# Reading a minibinder's interface with a RES domain-containing protein

Let's begin with the surface our binder covers. On the target, a RES domain-containing protein, a strand lies beside helical segments and loops, mixing nonpolar side chains with acidic ones.

Here is the target: MILYRLIKSDFVHDAWSGQGARLYGGRWNHKGTSAVYVSTQISLATLEILVHLNQERLLNHYNLFSIEISDKQVMRLPLEHLPDDWQSDPAPTSTMDIGTAWLTDNASVALLIPSCVIPYEYNAIINPNHPQFTKAINSIKPLDFSFDARLK

And here is the starting binder, 92 residues long: MDKKTLVSIVKFFIEQIPNKGIRKLGFVILEQSVEEDNLDRLLGAIRLALTQNFEKEDAKEMIEEFEKAAKNDDEEGAVAFFEKYKDKVLSR

The predicted pose of the binder on its target:
Amino acid sequence: MILYRLIKSDFVHDAWSGQGARLYGGRWNHKGTSAVYVSTQISLATLEILVHLNQERLLNHYNLFSIEISDKQVMRLPLEHLPDDWQSDPAPTSTMDIGTAWLTDNASVALLIPSCVIPYEYNAIINPNHPQFTKAINSIKPLDFSFDARLK
Amino acid sequence: MDKKTLVSIVKFFIEQIPNKGIRKLGFVILEQSVEEDNLDRLLGAIRLALTQNFEKEDAKEMIEEFEKAAKNDDEEGAVAFFEKYKDKVLSR
């Protein structure tokens, strides 16, 4: 399975460590637990950025990466198994608990979870501490990518 | 070893997970392990269940014990694991 990550150019050196999520938390992880957030589609990754932009930030200076994860290392948590409050803003402890449990137990390299933006589509979290993640690192590629000028 | 024996043991410990969302995750992992006939994923499900039910150091020892039985196709060892630990999780 191919997964995609858009990251600001200033953070490319640390794109796959999960340090950002560890420091600040995310919907699917508590602070203190490393996770790498990725998307099943470049368009979904773009939407995830757009919904968090404010007046002070522009859609500039992003790098696009792809990573290949073995299908045997991809799990899926479908919409019907999510807690009722999974889409809450701010992110609820219920989804942080689930993702942190999965991240802590090394069940798989990647977990597909529905997007809050487009719930019929999947984002994923990657466990950077999973023993099999080292193999997936060798598949990481930068993609030649620029946002359409009309999105900027 | 009968895979139903391992699945039944893992299911028992998943049922004991206090957090409802994590318990559902445990069942998703277990179901996918059966569909794929994937021992490593079944071991992932028991690791989740034991770390959610026991202290970290105790869970680590229990995981090693179960994995040894499962990887060596030792049904008697897997049943002994269940009998040894079933009451500890129910009494917490």

Every structure here is generated by a model, and every effect on binding is computed rather than measured. Each variant is made from the parent sequence, meaning the best design so far, and compared with it. Mutations are always in the binder.

## Helices 2 and 3 across the target's surface

We start with I29S and R47K together, which are predicted to destabilize the complex greatly. In the parent, I29 on helix 2 rests against target M75 and A107, while R47 on helix 3 hydrogen-bonds to the backbone of target D105 and N106. The variant cannot be placed reliably on the target. Losing nonpolar bulk or arginine's reach could each matter, and we cannot separate them.

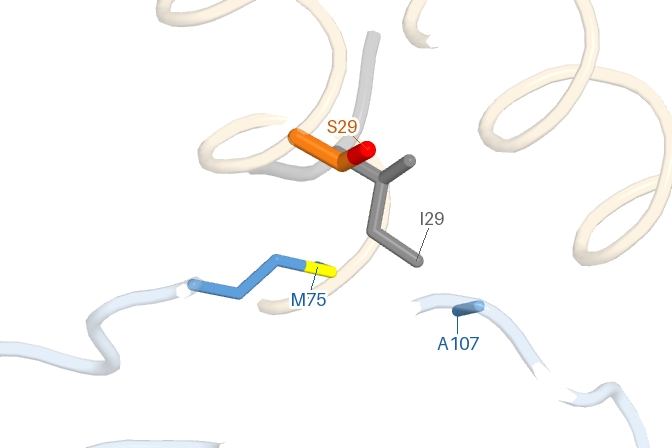
I29S near target M75 and A107, with the old side chain gray, the new one orange and target residues blue. These views use one predicted model apiece and draw its polar contacts as dashes; the description keeps to bonds found in a majority of the models.

R41M, on helix 3, gives what is predicted to be a better binder. The arginine hydrogen-bonds to the backbone of target K72; methionine instead lies against target M75. Binder N38 takes over the bond to K72, and binder L25 gains contact with target I98. A nonpolar neighbor seems to suit M75, and this variant becomes the parent.

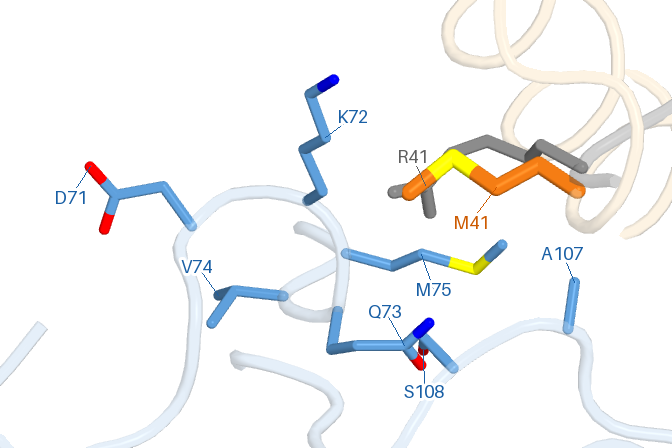
R41M with target K72, M75, A107 and their neighbors.

For I22L, on helix 2, the computed verdict is destabilizing. Isoleucine meets target D97 and A101, whereas leucine meets I98. Binder L48 also loses target A101, and binder T51 its hydrogen bond to target D105. These side chains are isomers, so shape is the likely issue. We keep I22.

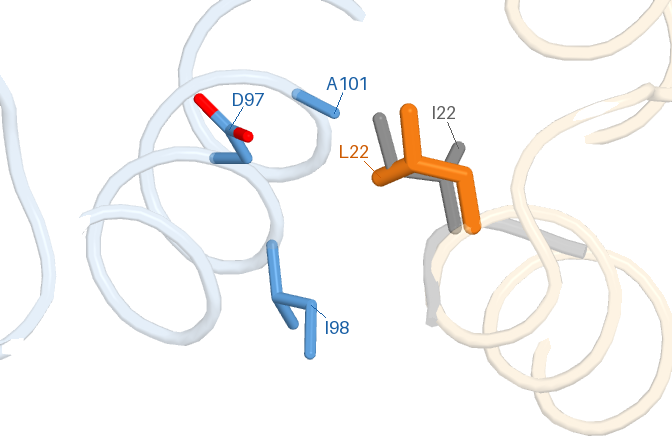
I22L beside target D97, I98 and A101.

With I29M, the binder is predicted to associate far more readily than the parent sequence. Both side chains touch target M75, and binder L48 and T51 lose their contacts with target D105, so the contacts don't explain the gain. Perhaps flexible, unbranched methionine settles in more comfortably. We carry M29 forward.

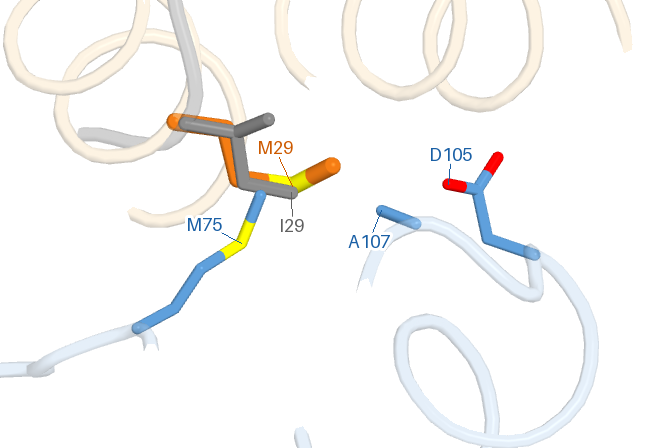
I29M with target M75, D105 and A107.

Relative to that parent, M41L with A78V makes a better predicted binder. Position 41 shifts from target M75 to A107, while binder V28 gains M75 and binder M29 gains A107. Position 78, on helix 5, has no lasting target contact before or after. Rearranged nonpolar packing is a plausible cause, but neither mutation is tested alone. Both join the parent.

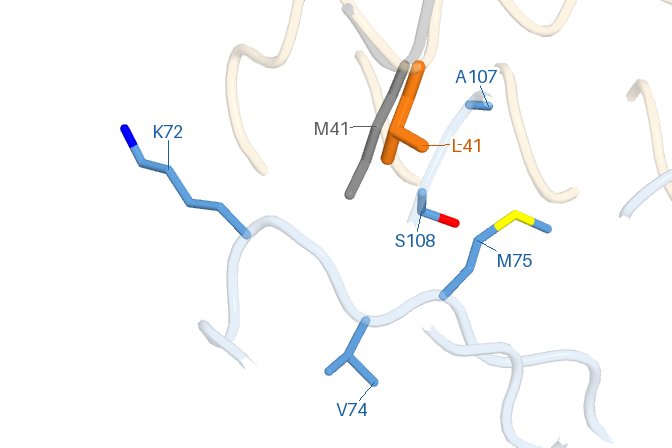
M41L among target K72, V74, M75, A107 and S108.

## Facing the target from D97 to A107

As for N19H, the binder is expected to bind about as well as before. This loop residue keeps its hydrogen bond to target D97, and the histidine also leans against that aspartate, with no evident benefit. N19 stays.

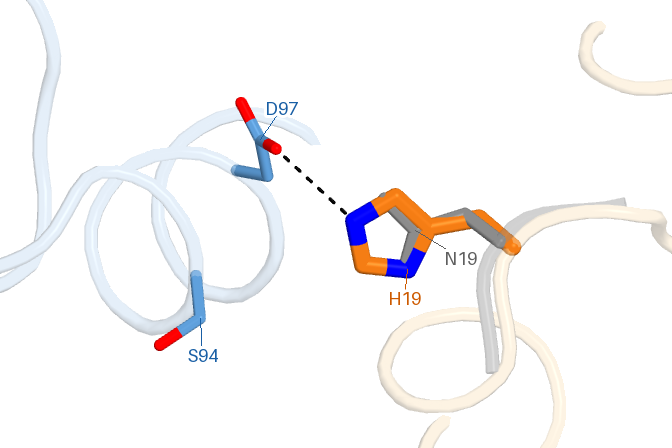
N19H near target S94 and D97.

G44R, on helix 3, destabilizes the modelled complex. Glycine only grazes target D105 and A107. Arginine presses against both and N106, and hydrogen-bonds to the D105 backbone. But look at helix 2: binder L25 loses target I98, V28 loses target L77, and Q32 loses its bond to the target's R76 backbone. Local bulk may disturb the wider fit, and we keep glycine.

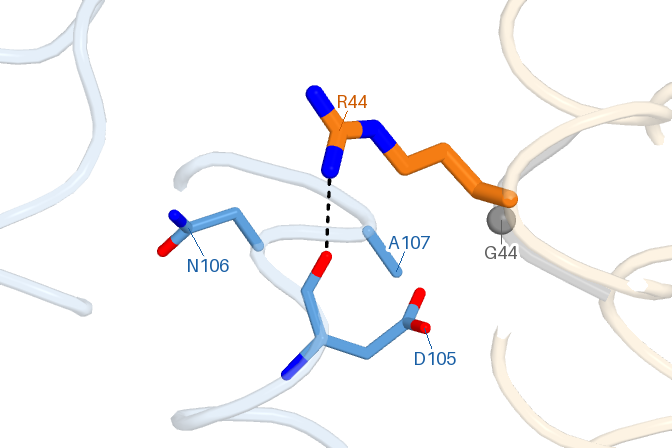
G44R beside target D105, N106 and A107.

I22A yields a much worse binder, by prediction. Alanine gives up isoleucine's contacts with target D97 and A101. Nearby, binder N19, K24 and L25 lose target D97, H81 and I98, respectively. New contacts from binder L25 and M29 evidently don't compensate, suggesting that I22, which we retain, helps seat this whole end of helix 2.

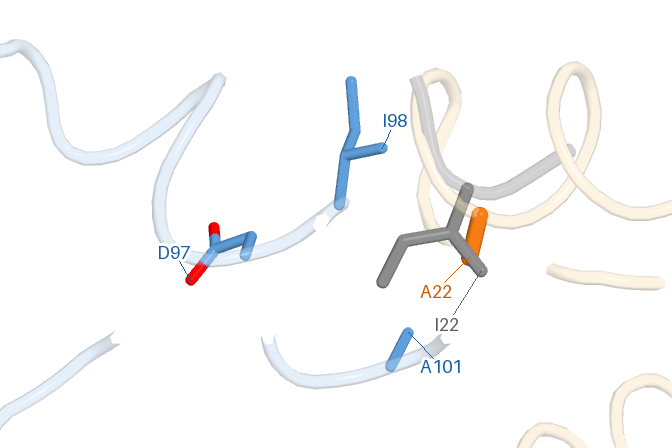
I22A with target D97, I98 and A101.

Now we pair N19H with D40E, and the computed verdict is neutral. Histidine again keeps the bond to target D97 and adds packing there. Position 40, on helix 3, merely brushes target A107 with either acid. The parent stands.

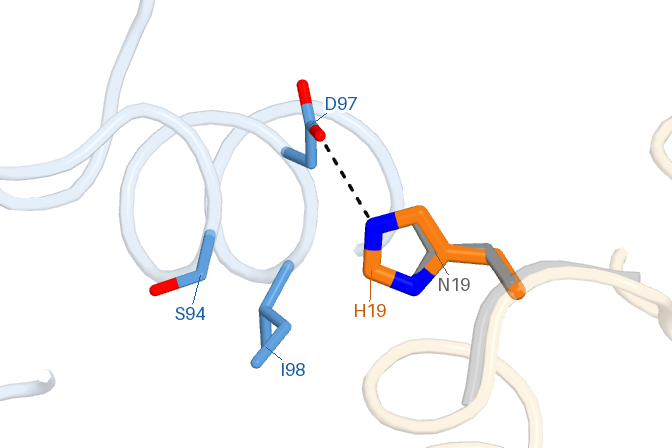
N19H with target S94, D97 and I98.

The G44V variant is predicted to associate far less readily than the parent. Valine makes fuller contact with target A107 than glycine does, and binder L48 regains target D105. Yet binder L25 loses target I98, and V28 loses target M75 and L77. As with arginine, a side chain here seems to crowd the interface, so G44 remains.

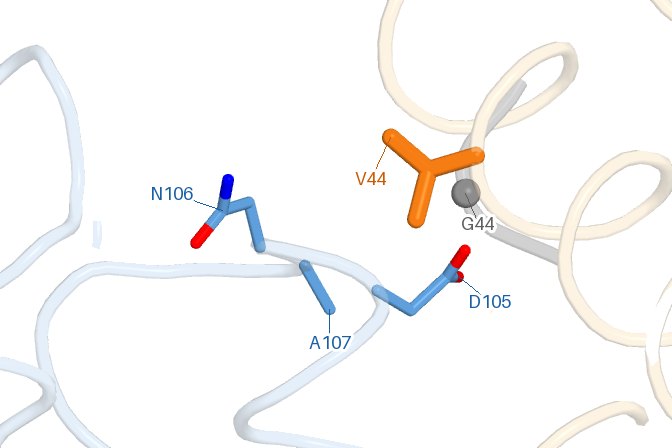
G44V beside target D105, N106 and A107.

## Along the binder's helices and the loop at position 19

Relative to the parent sequence, E36G makes an equivalent predicted binder. This helix 2 glutamate has no persistent target contact, and glycine only skims target K72. Binder V28 loses target M75, and Q32 its bond to the target's V74 backbone, apparently at little cost. The parent is unchanged.

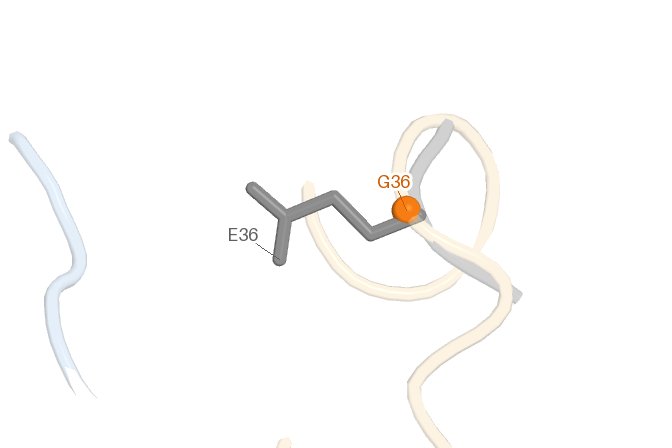
E36G, with no target residue close enough to draw.

As for I46N, on helix 3, predicted binding ends up about where it was. Neither residue steadily engages the target, which may be why such a change in polarity is tolerated. We keep I46.

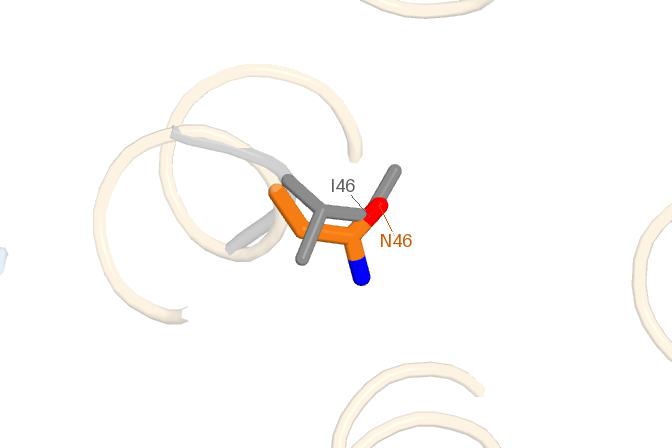
I46N, with no target residue near enough to show.

V28A, on helix 2, leaves the complex's predicted stability essentially unchanged. Valine touches target M75, L77, P78 and H81; alanine keeps only H81. However, binder L25 picks up target L77, and binder E31 hydrogen-bonds to target H81, so neighbors may make up the difference. V28 stays.

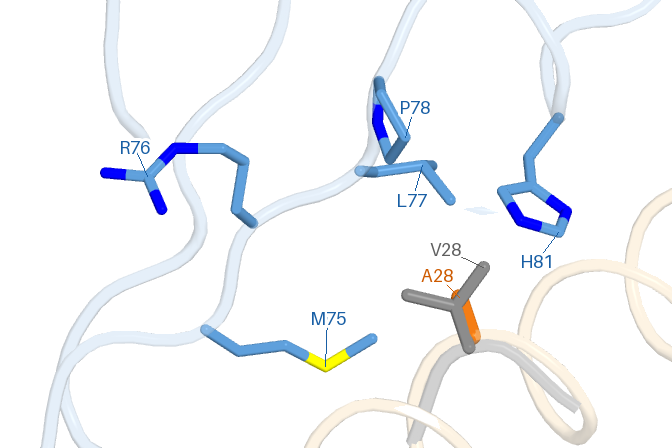
V28A facing target M75, R76, L77, P78 and H81.

N19H with V89A is probably a neutral change, according to the prediction. Histidine once more preserves the bond to target D97 while resting against it, and position 89, on helix 5, has no regular target partner either way. Neither mutation is carried forward.

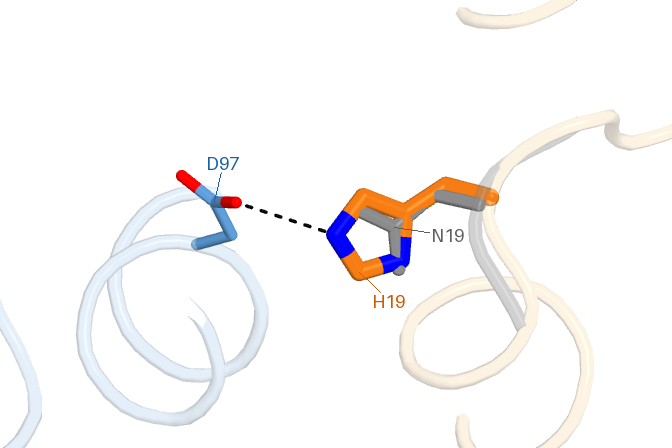
N19H beside target D97.

For Q52G, on helix 3, the computed verdict is neutral for binding. Glutamine only just reaches target A101, and glycine holds no contact, so there is presumably little to lose. We keep Q52.

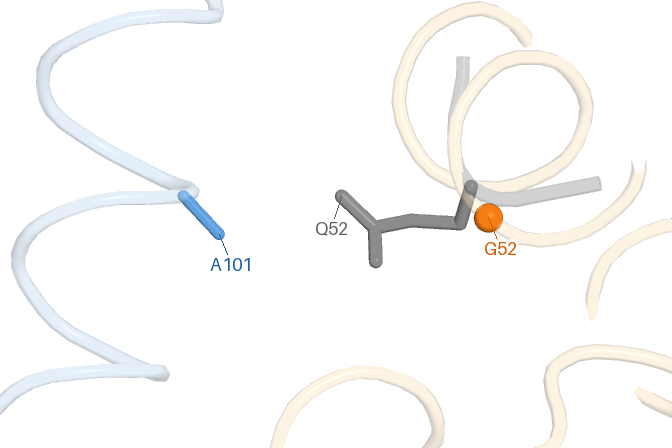
Q52G near target A101.

## Around target M75

The L41F variant is expected to associate about as readily as the parent. Leucine sits against target A107, whereas the ring reaches target K72, M75 and S108. Elsewhere, binder Q32 and R47 gain contacts with target R76 and N106, while binder V28, M29 and Q32 lose target M75, A107 and V74, respectively. Gains and losses may cancel, and L41 stays.

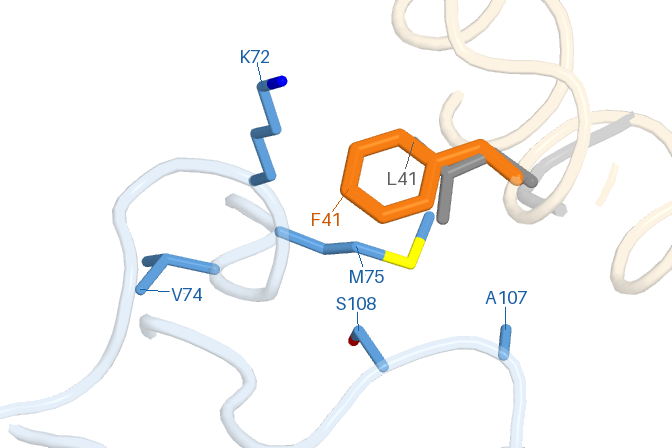
L41F among target K72, V74, M75, A107 and S108.

Relative to the parent sequence, L25I, on helix 2, makes a poorer predicted binder. Isoleucine keeps leucine's contacts with target M75 and W102 but misses I98, and binder V28 loses target L77. Branching closer to the backbone seems to fit this nonpolar patch less well, so we keep leucine.

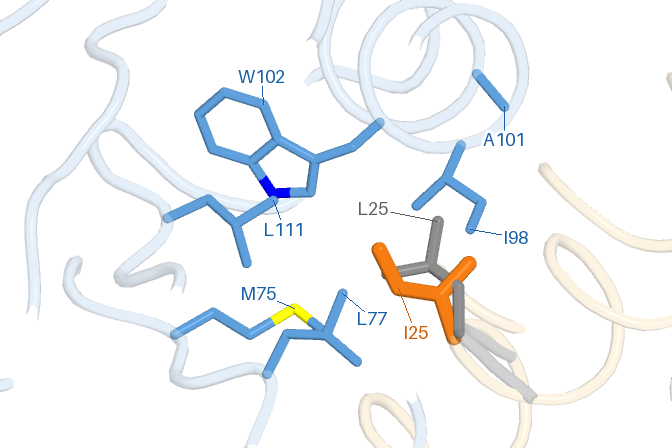
L25I with target M75, L77, I98, W102 and their neighbors.

## What this target wants

The best design carries I29M, R41L and A78V. It is predicted to bind far better than the start, with a confidently modelled interface.

Here is its sequence: MDKKTLVSIVKFFIEQIPNKGIRKLGFVMLEQSVEEDNLDLLLGAIRLALTQNFEKEDAKEMIEEFEKAAKNDDEEGVVAFFEKYKDKVLSR

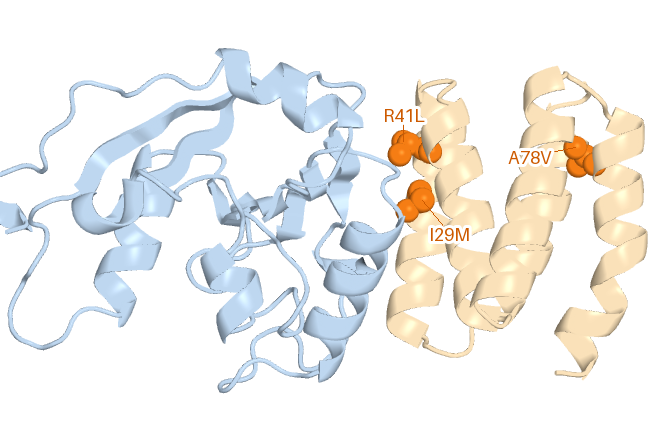
The whole final complex, with the target pale blue, the binder pale orange and side chains that differ from the start as orange spheres.

The predictions favor a nonpolar face on binder helices 2 and 3, with particular shapes. They favor isoleucine at 22 against target D97 and A101, leucine at 25 against target M75, I98 and W102, and methionine at 29 against target M75 and A107. At binder position 41 they favor a hydrophobic residue, with leucine and phenylalanine faring alike.

Polar contacts surround that face. Binder Q32 and N38 bond to the target's backbone, and binder R47 forms a salt bridge with target D105, though none is tested alone. Either asparagine or histidine at binder position 19 serves target D97, and binder positions 28, 36, 46 and 52 tolerate the changes tried.

The predictions argue against shrinking binder I22, swapping leucine and isoleucine at 22 or 25, or replacing glycine 44 with something as bulky as valine or arginine. When a side chain adds contacts, always ask what the rest of the interface gives up.